A phenylalanine near the amino terminus of bacterial large ribosomal subunit protein bL21 offers an aromatic ring at a site built mostly from strands. The binder considered here is a helical miniprotein of 85 residues. Every structure and binding outcome below comes from computational prediction rather than measurement.

Target sequence: MFAVIKTGGKQYSVTAGDTITVMALEGAAGDKITFDEVLFVGAEGSAKIGAPLVAGASVTGEIAEQARSPKTLSFKKRRRQNSKRKRGHRQDLTIVRITGIEAGA

Starting binder: SEIERLMRNGRYEEAGRLMIRLARRYVREYGYERGMERVRNILRRVGISEEMTETILLALDMALKRKSERRFVLMMEEMRKALQQ

Predicted structure:
Amino acid sequence: MFAVIKTGGKQYSVTAGDTITVMALEGAAGDKITFDEVLFVGAEGSAKIGAPLVAGASVTGEIAEQARSPKTLSFKKRRRQNSKRKRGHRQDLTIVRITGIEAGA
Amino acid sequence: SEIERLMRNGRYEEAGRLMIRLARRYVREYGYERGMERVRNILRRVGISEEMTETILLALDMALKRKSERRFVLMMEEMRKALQQ
């Protein structure tokens, strides 16, 4: 069974046992979390697509780690304007281990 | 393209099967990023939303990497049903 969820403005395809890295969520390692914005759920022989969300579906996970992003977004670094600001702020990220997918009703 | 025509005629399951074969060929010929971008451009011509396009591409990525092709085809058929009510 797999699902597509939306969190932090981005979509992720997941199965139970996967680890995903998302925009920072509150919590500590070991905390349980639930993603309730599910766009698609696929199982053997069945599928549900959201319009826009799959009713009753959810994805559960456990926070594995709170981390910081590497600086991989320098593509927007234009010499001139990018507002030479203090680029020093890295994004905080949350690493989540997916524990289960509920397909809803 | 043929995918475009199939989807406009409501034949999403057939389009899904073809999309898998086409994506594999494009990835072999152009590399993963360029190959998948070609599929994205086809979907843009169908006229579906960018959010739905991204969902399809994520499911296609899963299908190619984890051999979940049947689930992708089922998703395409469920998408047809959702759009046509």

That phenylalanine is target F2. The binder's fourth helix lies across it and target V4, K6, Q11 and S13, while the fifth helix meets the target segment from F40 to I49. Each trial modifies the working design, the best sequence so far.

Against the working design, R71E is predicted to give a far better binder. In the fifth helix, binder R71 rests on target F2 and A43 and forms a salt bridge with E44. The glutamate instead sits against target G42 and A43 and hydrogen-bonds to the backbone of G45. Binder L58, R70 and M75 also gain contacts with target S13, G45 and I49, respectively. The shorter side chain may let the helices settle more closely, outweighing the lost salt bridge. R71E is kept.

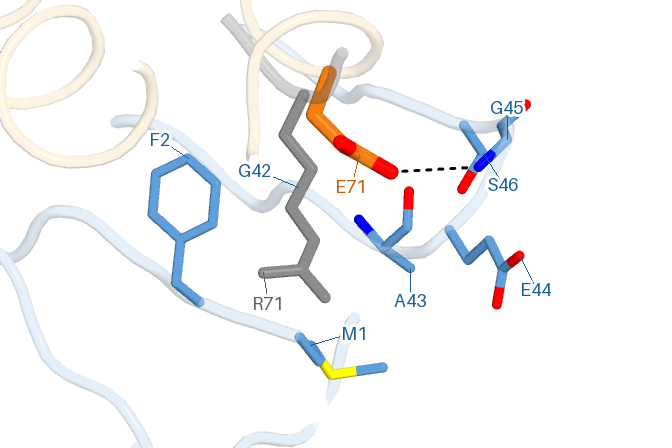
R71E, with the old side chain in gray, the new one in orange, and target M1, F2 and G42 through S46 in blue. In every panel, a dashed line is a polar contact in that particular model; some don't hold up in repeat predictions, and the text doesn't count them.

The M52Y variant is a stronger binder than the working design in the prediction. Binder M52, in the fourth helix, leans on target I49. Tyrosine preserves that contact and adds a hydrogen bond to the backbone of target G50. A nonpolar ring with a polar tip plausibly suits this spot, where a hydrophobic side chain adjoins a loop. M52Y is carried forward.

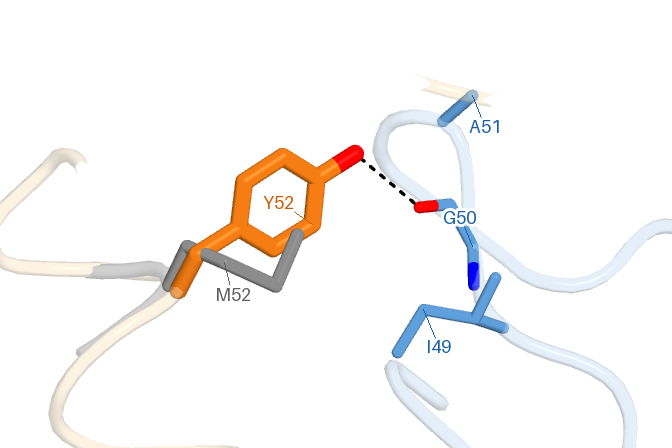
M52Y beside target I49, G50 and A51.

In terms of modelled binding, S68Y/M79L makes the binder far superior to the working design. Binder S68, in the loop between the interface helices, contacts only target F2, whereas tyrosine spreads across M1, F2 and T15. In the fifth helix, L79 only grazes target I49, against which methionine was packed. The ring's broader coverage is a plausible source of the gain, but this trial cannot separate the mutations. Both are kept.

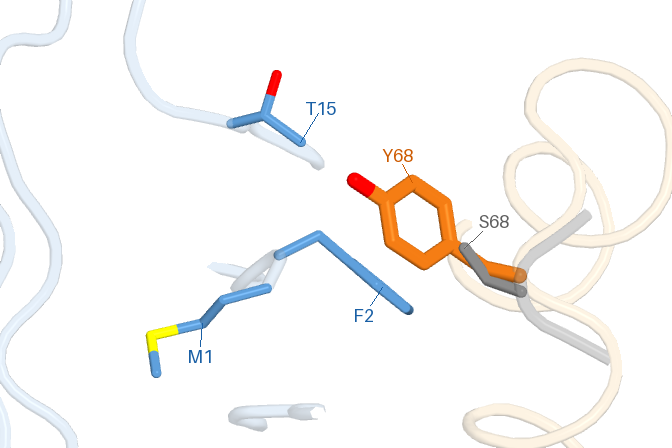
S68Y beside target M1, F2 and T15.

If E37R/L74D is applied, binding is expected to stay about flat. Binder position 37, in the third helix, makes no lasting target contact with either side chain. Binder L74 lies against target G45 and S46, while aspartate merely brushes A47. The leucine's packing therefore seems dispensable, at least in this pairing. Neither mutation is retained.

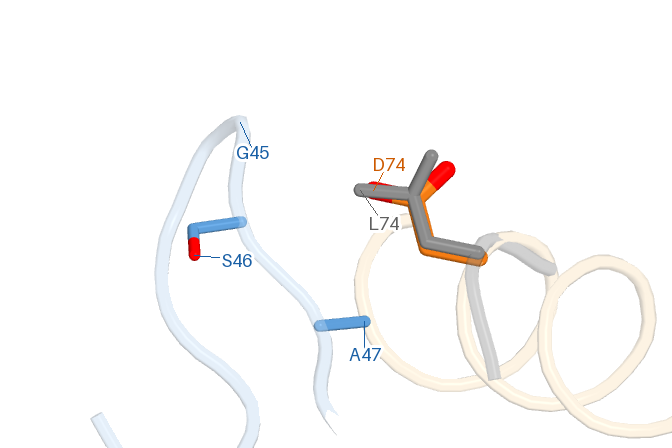
L74D beside target G45, S46 and A47.

With R70L, predicted binding holds steady. Arginine and leucine at this fifth-helix position both just skim target G45, so the charge probably matters little. The working design keeps R70.

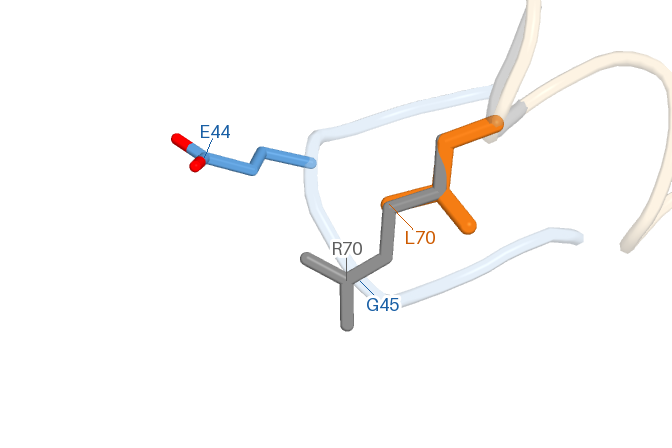
R70L beside target E44 and G45.

Against the working design, E54S is predicted to leave binding essentially unchanged. Binder E54, in the fourth helix, rests against target Q11, which the shorter serine scarcely reaches. That contact appears to contribute little, and the mutation is set aside.

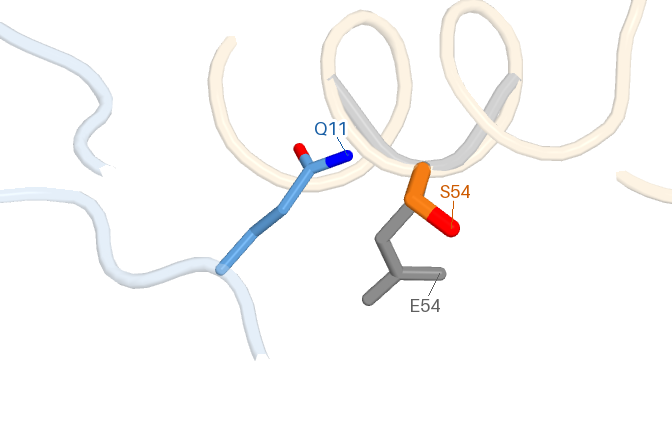
E54S beside target Q11.

The E54N variant is modelled as roughly equivalent to the working design. Asparagine also removes the charge and retains only a glancing contact with target Q11, suggesting again that neither glutamate's length nor its charge is essential. Binder E54 stays.

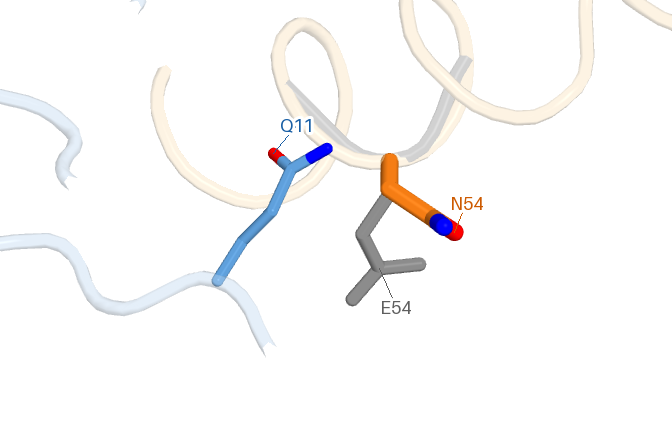
E54N beside target Q11.

In terms of predicted binding, E71Y/L79P makes the binder far inferior to the working design. Binder Y71 keeps glutamate's contacts with target G42 and A43 and adds F2 and E44, while P79 meets target I49 more fully than leucine does. However, binder Y68 loses target M1, and binder E78 loses target I49. Proline lacks a backbone amide hydrogen and may distort the fifth helix, or the bulky tyrosine may shift it. The blame cannot be divided, and both mutations are rejected.

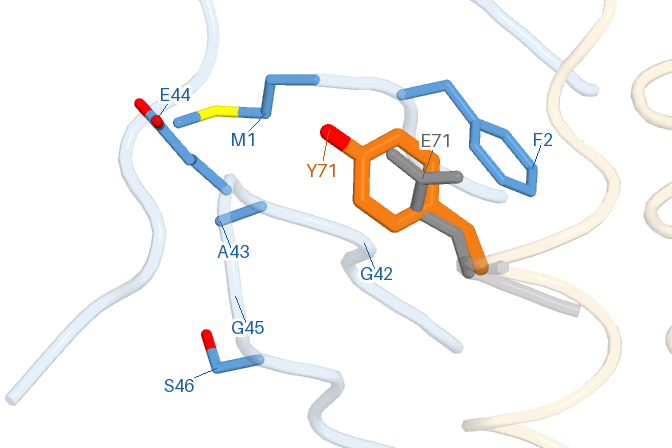
E71Y beside target M1, F2 and G42 through S46.

If M19I is applied, computed binding stays about level. This position is in the binder's second helix, where neither side chain engages the target consistently. The working design keeps M19.

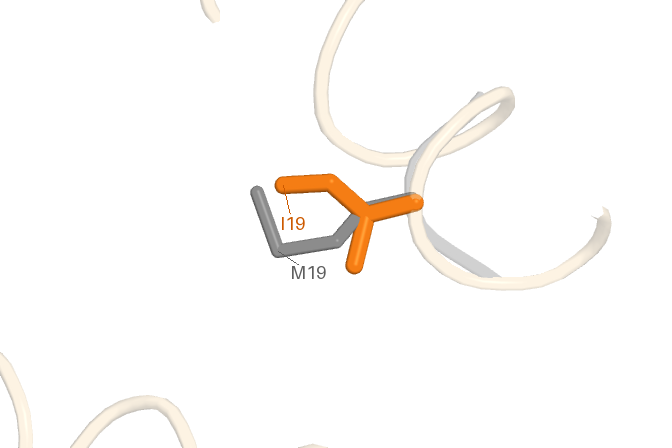
M19I, with no target residue near enough to be drawn.

With E51H, binding holds about steady in the model. Binder E51, in the fourth helix, forms a salt bridge with target K6 and a backbone hydrogen bond to target Q11. Histidine keeps the backbone bond but trades the salt bridge for packing against target L39. Either the ion pair is worth little or the new contact compensates for it. The mutation is not adopted.

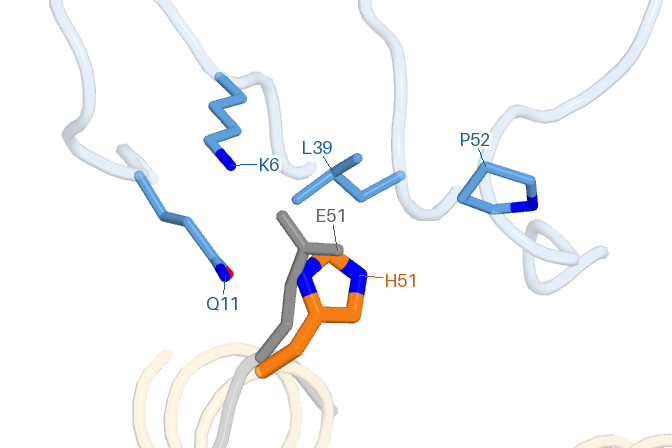
E51H beside target K6, Q11, L39 and P52.

Against the working design, M75L is predicted to bind about equally well. Both side chains reach from the fifth helix to target F40 and I49, so leucine seems an adequate substitute on this hydrophobic patch. Binder E71 picks up a contact with target F2 without evident benefit. Binder M75 remains.

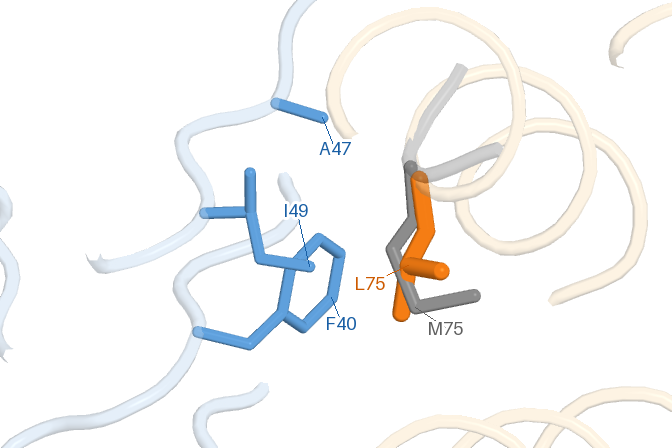
M75L beside target F40, A47 and I49.

The Y52R/M75F variant, set against the working design, is a weaker binder in the prediction. Binder R52 retains tyrosine's contact with target I49 and its hydrogen bond to the G50 backbone. Binder F75 still meets target F40 and I49, and binder L79 gains packing against I49. These contacts do not explain the decline, and neither mutation is tested alone. Both are discarded.

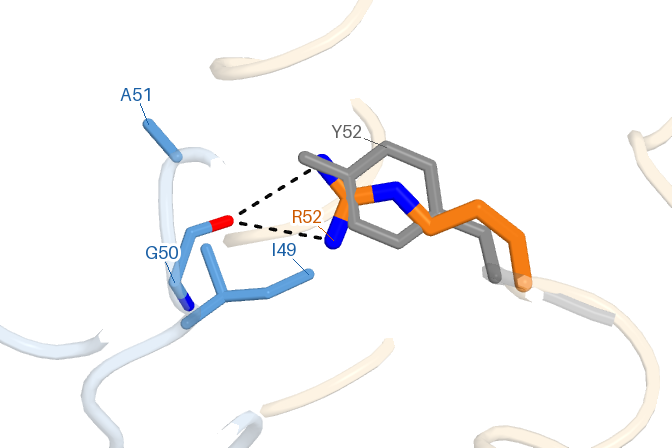
Y52R beside target I49, G50 and A51.

In terms of computed binding, E51S/T55Y makes the binder far inferior to the working design. Binder T55, in the fourth helix, nestles against target V4 and hydrogen-bonds to target Q11 through both backbone and side chain. Tyrosine gives up these interactions and contacts target L39 instead. Binder S51 loses glutamate's links to target K6 and Q11, and binder Y52, E54 and L58 also lose interactions. A large ring may push the helix out of place, although the serine could contribute. Neither is kept.

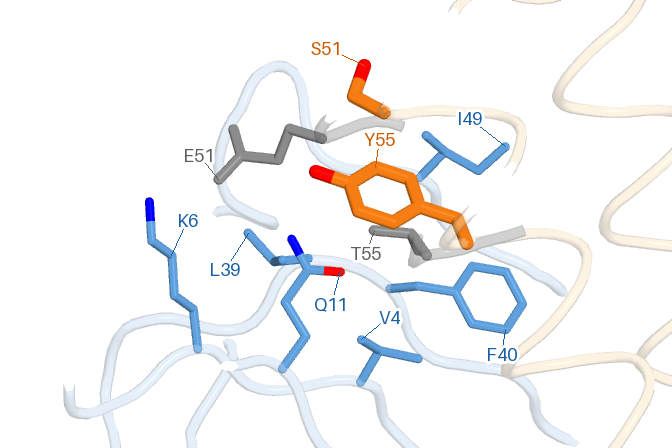
T55Y and E51S beside target V4, K6, Q11, L39, F40 and I49.

With M62E, predicted binding drops. At this fourth-helix position, glutamate preserves methionine's contacts with target F2 and S13 and even adds a hydrogen bond to S13. A likely explanation is that drawing a carboxylate out of water to lie beside a phenyl ring costs more than the bond repays. The working design keeps M62.

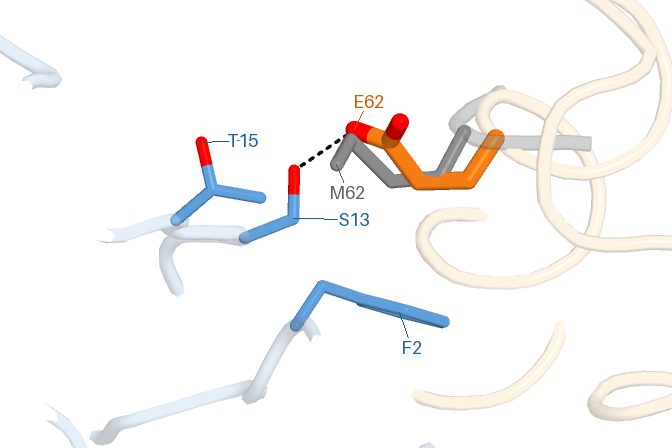
M62E beside target F2, S13 and T15.

Against the working design, T55H is predicted to give a far poorer binder. Like tyrosine, histidine abandons target V4 and Q11 for L39. Binder E51, though unchanged, loses its bonds to target K6 and Q11, and binder Y52 loses its bond to target G50. A mutation at binder position 55 is thus sufficient to disrupt its neighbours, probably because a ring cannot fit where threonine sits. T55 stays.

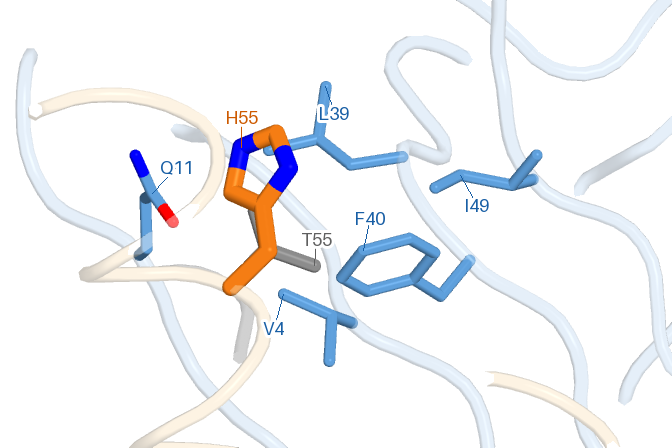
T55H beside target V4, Q11, L39, F40 and I49.

The R70T variant is expected to bind about as well as the working design. Arginine's marginal contact with target G45 disappears with threonine, consistent with a peripheral role for this position. The mutation is not retained.

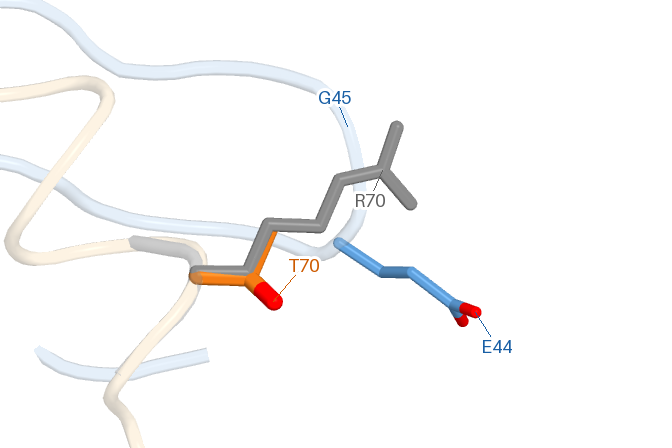
R70T beside target E44 and G45.

The best design overall is M52Y/S68Y/R71E/M79L. It is predicted to bind far better than the starting sequence, and its interface is modelled with confidence.

Final binder: SEIERLMRNGRYEEAGRLMIRLARRYVREYGYERGMERVRNILRRVGISEEYTETILLALDMALKRKYEREFVLMMEELRKALQQ

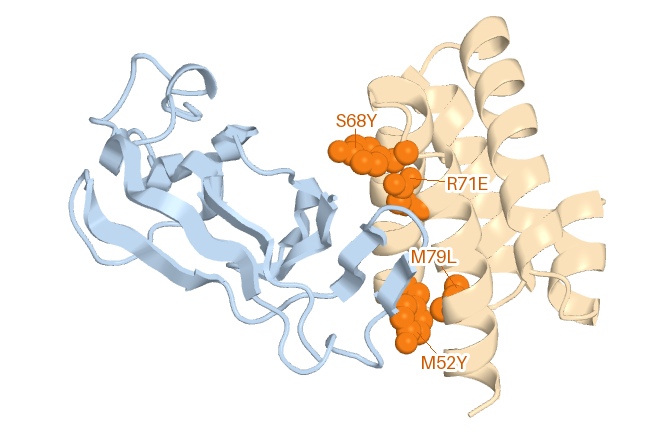
The final complex, with the target in pale blue, the binder in pale orange and the side chains that differ from the start as orange spheres.

Against this target, the predictions favor a fourth helix anchored by a small, hydrogen-bonding threonine at binder position 55, facing target V4 and Q11. Nonpolar binder L58, A59 and M62 cover the surface around target V4 and F2. Tyrosine suits binder position 52, combining packing on target I49 with a bond to the G50 backbone. Glutamate is preferred to arginine at binder position 71, beside target G42 and A43, and methionine or leucine serves at 75, against target F40 and I49. Binder Y68, covering target M1, F2 and T15, is favored together with binder L79.

Binder positions 19, 37, 54, 70 and 74 tolerate the substitutions tried, and 51 accepts histidine. The predictions argue against rings at 55, a negative charge at 62, and the combinations E71Y/L79P and Y52R/M75F.